# Antibody substitutions against a DUF4253 domain-containing protein

Target, a DUF4253 domain-containing protein from Gammaproteobacteria: MNEFDIIKEKKTNGANYDLSSEDIINKLIDWNSKYGVSISHVDHNRFEISFTTLPDNLEALAQDIYSFCPDIIEQGYGCLDEMIEMFEESEQLIPDSIKEQIEGVDLNDDGYGLKVLQNVMSKDKKLVLWWD

Starting antibody Fv, numbered sequentially along each chain: VH: EVQLQESGPSLVKPSQTLSLTCSVTGDSVTKYVWSWIRKFPGNKLEYMGYISRKGRTHYHPSLKSRISITRDTSKNQYYLQLNSVTTEDTATYYCASLTTGVWGAGTTVTVSS VL: DIVLTQSPATLSVTPGDSVSLSCRASQSYLDYLHWYQQKSHESPRLLIKYTSTLASGIPSRFSGSGSGTDFTLSINSVETEDFGMYFCQQLYFPRYTFGGGTKLEIK

Backbone model:
């Protein structure tokens, strides 16, 4: 029994990016061999992933995650400047979770979302991966 | 004080492109995140997308293949373009700043042969 | 995507009654839920922002509460001007989602 068989059971996929459940399982097997991974909260287009061991330099892993799951950057970590604009327009304080994610990140730099992703991984060793 | 006004056709034929203008007065179109929302017969509201202060757009996935939101800072306007309309696109269309709660008066568009 | 389910669909009351309208989210997010009122032939009007913050110019008889997936709009002593549609709305970044609405009508 493969520890990632829940992906098949839930039919988890990224169909709008041509990713099948099998593609996701193969990626998880590869990451598991390199870093040690576990998954939870599995649904039809999302799951939480936890890493046991991360490399000292996260740039290559962050790029690999982005290539595998573009929405986490394109609709998430790469758009935090827009989320902050929305809080400011609403005269609402920025949530502490967002402040932590952007710590030390220049939101004016192109591609800042990969730096945010690295911050999140280095702090928690966890991510939610999702395809919209 | 910011005010918004929609303008455009009240009738569009199926398969054509629906084009709407939102005129912004009282502040710059570059100062807020601006959205388009529509209300269907039966009082269901649907968020369509937004354009950010830096001009980046985000669209609802159900519309992504046929929607475009743009702006013209010299005219202080932003726009909705919805391609390949069907009768299911008949609705009242609103421009809005959802973060500040400012809405236009709305414009009703009927898609009919 | 997040689904917002409002209940009841219709609520019939007499002016002076106190009422609660429910909005239930399909999943928890930032507790970042707004309430709007829309009367016939008008645009939506922001009542409550961020679950419990009263919007500018809104009477204190309106209040909001909730967290996680369960949110409530309360109207203490309904006035005749309060009849109309009520919508909840949440920002599930980068998208907004609206509930199906509750119609508040005179009994």

The structures here are computed, so every effect on binding is a prediction rather than a measurement.

## Heavy-chain H58R + light-chain Y92F + P94T

How does this design compare with the starting antibody?

Result: It is predicted to improve binding and becomes the baseline. Heavy-chain Arg58 replaces histidine's hydrogen bond to target Glu82 with a salt bridge and touches target Cys79. Light-chain Phe92 rests against target Trp130, where tyrosine only grazed Arg46. Light-chain Thr94 trades proline's contact with target Gln75 for Glu82 and Met86. Charge pairing and aromatic packing are plausible gains, but no substitution can take the credit alone.

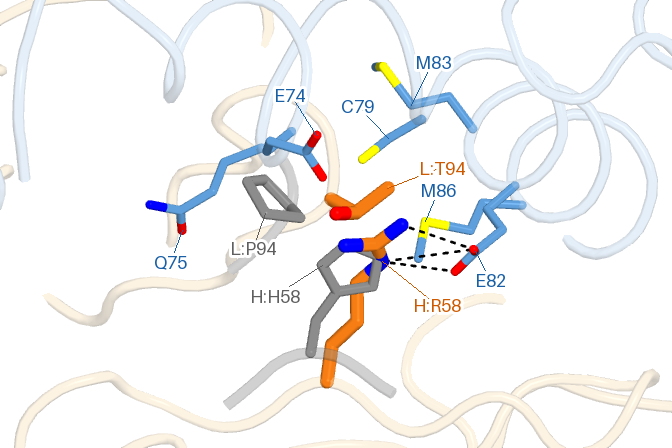
Heavy-chain H58R and light-chain P94T, with old side chains in gray, new ones in orange and target residues, including Gln75, Glu82 and Met86, in blue. Throughout, dashed lines are the polar contacts of just the one model drawn; the text counts only contacts that most of the models share.

## Heavy-chain V33F

What happens when this CDR-H1 valine becomes aromatic?

Result: Binding is predicted to improve, and Phe33 joins the baseline. It preserves valine's packing against target Met86 and Glu89, along with the backbone hydrogen bond to Glu89, while also reaching Glu82 and Glu85. The ring's broader coverage probably outweighs the loss of a salt bridge between heavy-chain Arg56 and target Glu82.

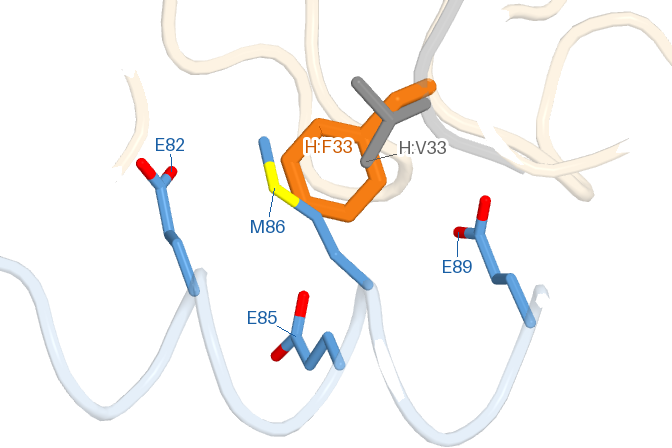
Heavy-chain V33F beside target Glu82, Glu85, Met86 and Glu89.

## Light-chain L91Y + F93I

How does CDR-L3 respond to gaining one ring and losing another?

Result: The pair is predicted to impair binding severely, so the baseline stands. Light-chain Phe93 lies across target Gln75, Gly76, Tyr77, Leu80 and Trp130, whereas Ile93 meets only Cys79. Light-chain Tyr91 contacts target Met86, as leucine does. Losing the broad aromatic surface at position 93 is a likely cause, although the substitutions are not tested separately.

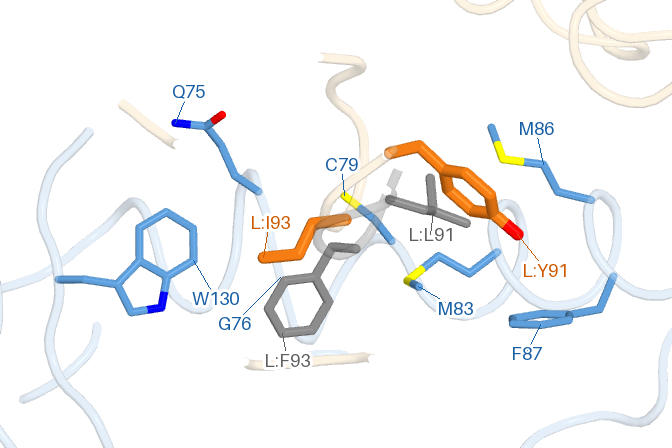
Light-chain L91Y and F93I near target Gln75, Cys79, Met86 and Trp130.

## Heavy-chain Y50F + light-chain Y32L

What follows from making these two tyrosines nonpolar?

Result: This design is predicted to improve binding, and both substitutions carry forward. Heavy-chain Phe50 stays against target Met86 but gives up tyrosine's hydrogen bond and packing with Glu82. Light-chain Leu32 retains target Phe87, while contact with target Pro95 passes to light-chain Leu30. Nonpolar side chains may suit these hydrophobic partners, but the contacts do not clearly explain the gain.

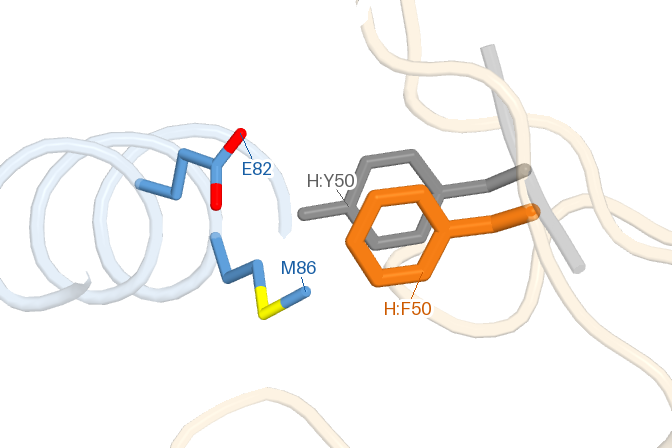
Heavy-chain Y50F with target Glu82 and Met86.

## Light-chain Y50R + F92K + R95P

What does redistributing the light chain's positive charges do?

Result: It is predicted to impair binding greatly and is set aside. Light-chain Arg50 hydrogen-bonds to target Gln92 instead of Ser90. Light-chain Lys92 loses the packing against target Trp130, and light-chain Pro95 cannot form arginine's salt bridge with target Asp132. The whole antibody also shifts, breaking heavy-chain Phe33's backbone hydrogen bond to target Glu89. Any of these losses may contribute.

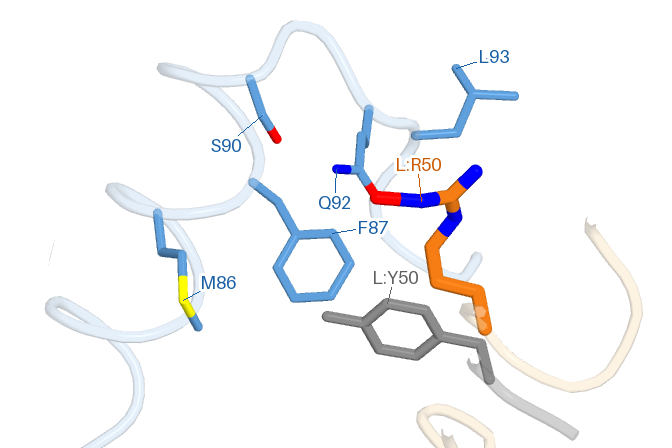
Light-chain Y50R near target Phe87, Ser90 and Gln92.

## Heavy-chain T99S + light-chain Y29F + Y96F

How does the design fare with one methyl and two hydroxyls removed?

Result: These removals are predicted to impair binding sharply, and none is kept. Light-chain Tyr29 nestles among target Leu80, Met83 and Ile98 and hydrogen-bonds to Gln101, but Phe29 makes no lasting contact. This suggests that the hydroxyl holds the ring in place.

Heavy-chain Ser99 keeps the hydrogen bond to target Glu89 but loses threonine's packing there and on Met86, while light-chain Phe96 gains firmer contact with that methionine. The individual effects cannot be separated.

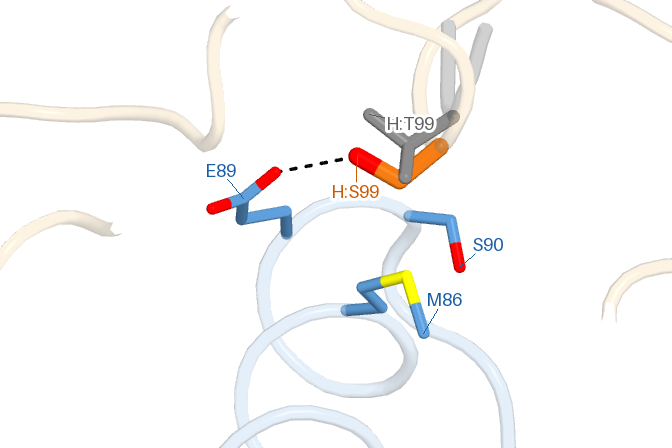
Heavy-chain T99S beside target Met86, Glu89 and Ser90.

## Light-chain Y50T

What is the effect of a small polar residue at this CDR-L2 position?

Result: Predicted binding is essentially unchanged, and the baseline keeps tyrosine. Its ring packs against target Phe87, Ser90 and Gln92, with a hydrogen bond to Ser90. Threonine offers only a hydrogen bond to Gln92, and light-chain Lys49 also loses its bond to the target's Ser90 backbone. The new bond may compensate, or the old contacts may contribute little.

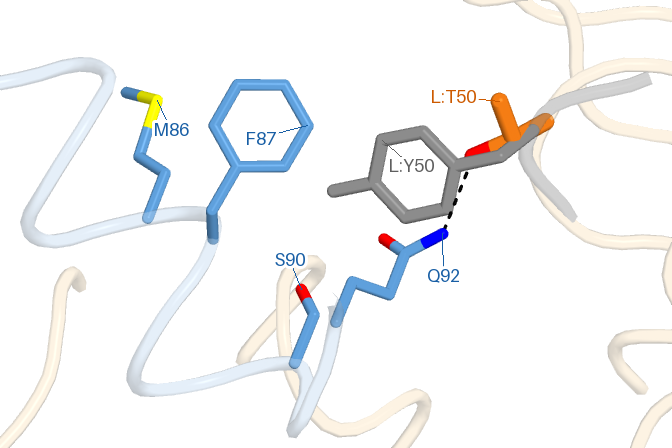
Light-chain Y50T with target Phe87, Ser90 and Gln92.

## Light-chain L30W + T94M

What comes of enlarging both side chains?

Result: The combination is predicted to impair binding markedly, leaving the baseline in place. Light-chain Trp30 keeps target Ile98 but exchanges Pro95 for Met83. Light-chain Met94 leaves target Met86 for Cys79, Glu82 and Met83. Meanwhile, light-chain Tyr29 loses target Leu80 and Met83, so one or both newcomers may be crowding it out.

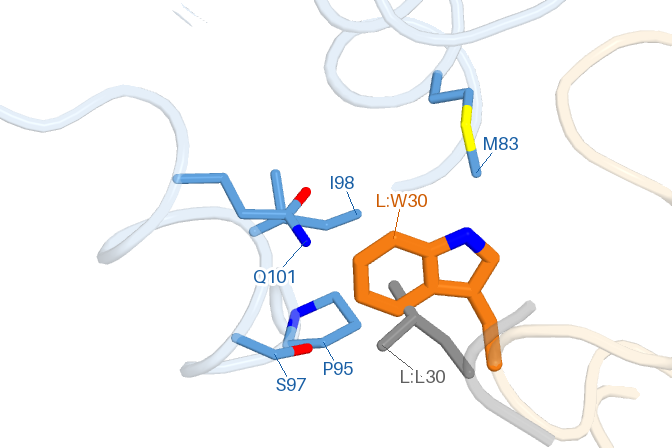
Light-chain L30W among target Met83, Pro95 and Ile98.

## Light-chain L91Q

How does an amide compare with leucine here?

Result: Glutamine is predicted to improve binding and enters the baseline. Leucine packs against target Met86, whereas glutamine only brushes Met83 and Met86. Elsewhere, heavy-chain Thr99 regains a backbone hydrogen bond to target Ser90. Since the local contacts offer no explanation, the benefit may come indirectly from how neighboring loops settle.

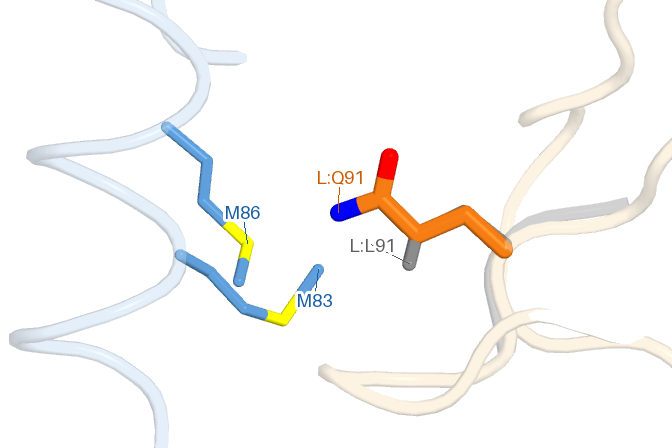
Light-chain L91Q beside target Met83 and Met86.

## Heavy-chain R53S + T99F + light-chain Q91V

What do these substitutions across three loops do together?

Result: They are predicted to impair binding substantially and are not retained. Heavy-chain Ser53 replaces arginine's salt bridges to target Glu85 and Glu89 with a hydrogen bond to Glu85. Heavy-chain Phe99 touches target Met86 and Ser90 but lacks threonine's hydrogen bonds, and light-chain Val91 has no stable target partner. Lost charge pairing is a reasonable suspect, though it is not isolated.

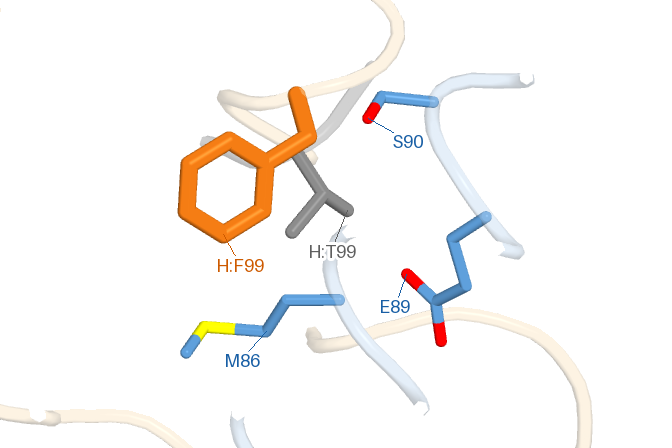
Heavy-chain T99F near target Met86, Glu89 and Ser90.

## Heavy-chain R56H

What happens when histidine replaces this CDR-H2 arginine?

Result: Little change in binding is predicted, and arginine stays. Its salt bridges to target Asp81 and Glu82 give way to a glancing contact with Glu82. Those bridges may add little because the neighboring basic residues of the heavy chain already engage this acidic patch.

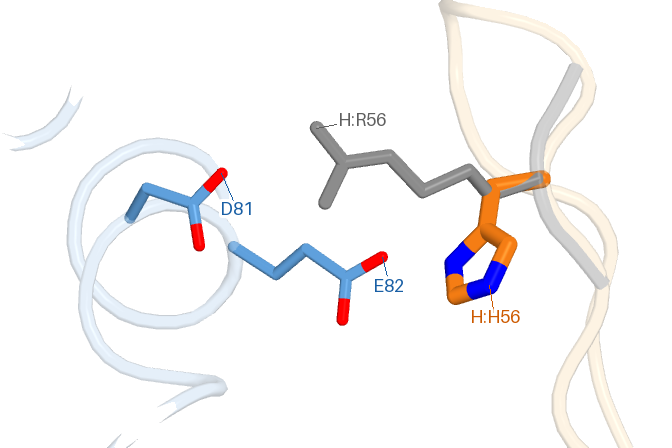
Heavy-chain R56H with target Asp81 and Glu82.

## Light-chain L30Q

How does a polar side chain fare at this CDR-L1 position?

Result: The design is predicted to bind about as well as the baseline, which keeps leucine. Glutamine maintains packing against target Ile98 and swaps the Pro95 contact for a hydrogen bond to Ser97. Light-chain Tyr29 loses its packing on target Gln101. Gains and losses appear to balance.

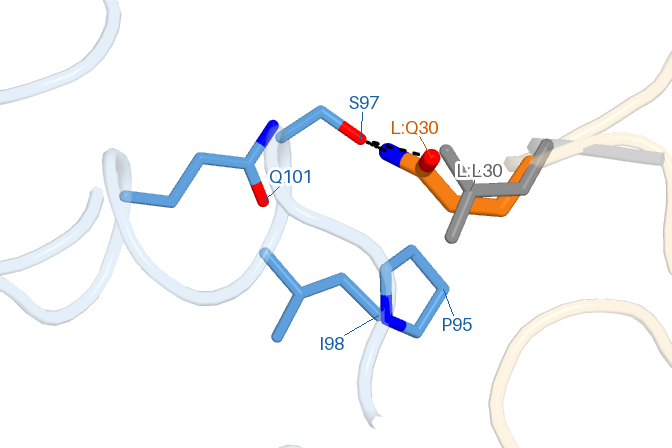
Light-chain L30Q near target Pro95, Ser97, Ile98 and Gln101.

## Heavy-chain T99Q

What does a longer polar residue do in CDR-H3?

Result: Predicted binding holds roughly level, so threonine remains. Glutamine preserves packing against target Met86 and Glu89 and the backbone hydrogen bond to Ser90. It loses the hydrogen bond to Glu89 but adds packing on Ser90, suggesting that this bond is dispensable when the other contacts survive.

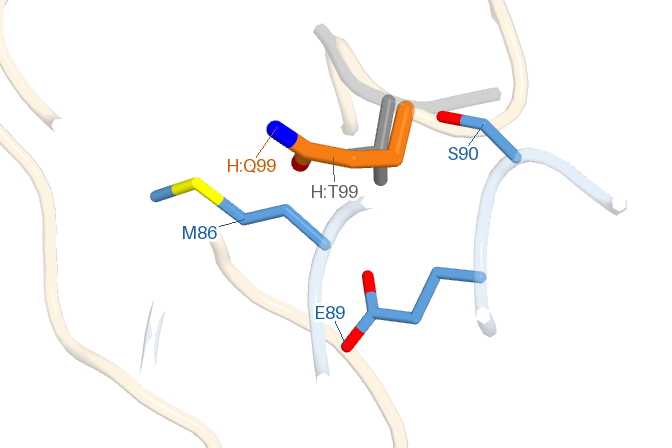
Heavy-chain T99Q beside target Met86, Glu89 and Ser90.

## Light-chain T94R

What is the effect of another positive charge in CDR-L3?

Result: Arginine is predicted to impair binding and is not adopted. It keeps threonine's contact with target Met86 and adds Cys79, but forms no salt bridge. Heavy-chain Arg58 loses its hydrogen bond to the backbone of target Glu74, perhaps through crowding or repulsion between the arginines.

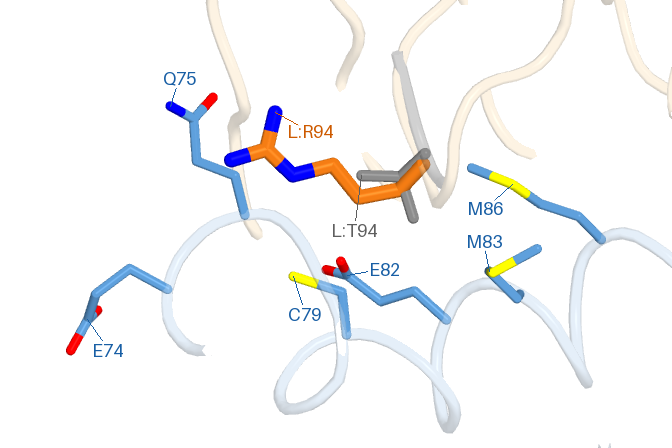
Light-chain T94R near target Glu74, Cys79 and Met86.

## The overall best design

The best design combines heavy-chain V33F + Y50F + H58R with light-chain Y32L + L91Q + Y92F + P94T. Together, these are predicted to improve binding greatly over the start.

Its sequence: VH: EVQLQESGPSLVKPSQTLSLTCSVTGDSVTKYFWSWIRKFPGNKLEYMGFISRKGRTRYHPSLKSRISITRDTSKNQYYLQLNSVTTEDTATYYCASLTTGVWGAGTTVTVSS VL: DIVLTQSPATLSVTPGDSVSLSCRASQSYLDLLHWYQQKSHESPRLLIKYTSTLASGIPSRFSGSGSGTDFTLSINSVETEDFGMYFCQQQFFTRYTFGGGTKLEIK

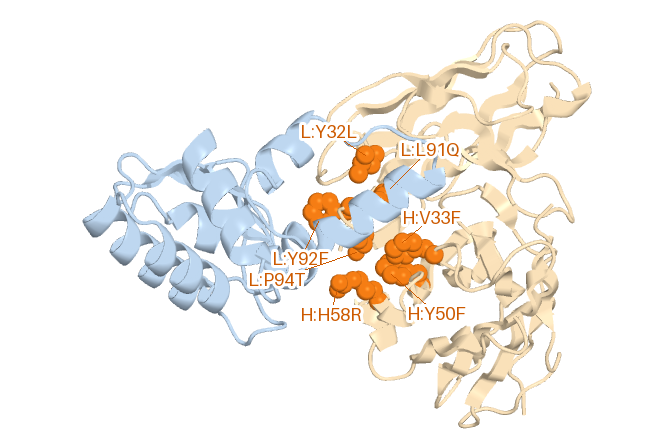
The final complex, with the target pale blue, the antibody pale orange and side chains that differ from the start as orange spheres.

## What this target wants from a binder

The predictions favor basic heavy-chain residues, such as Arg53 and Arg58, facing target Glu82, Glu85 and Glu89, although position 56 tolerates histidine. Around target Met86, they favor phenylalanine at heavy-chain 33 and possibly 50, with threonine or glutamine at 99.

On the light chain, the favored design places Tyr29 against target Leu80, Met83 and Gln101, Phe92 and Phe93 against target Trp130, and Arg95 opposite target Asp132. Support for these comes only from combined substitutions. Glutamine is preferred to leucine at light-chain 91, while positions 30 and 50 tolerate glutamine and threonine, respectively.

The predictions argue against arginine at light-chain 94. Less certainly, they also discourage adding bulk near target Met83, removing the hydroxyl of light-chain Tyr29 and stripping away the rings that cover target Trp130.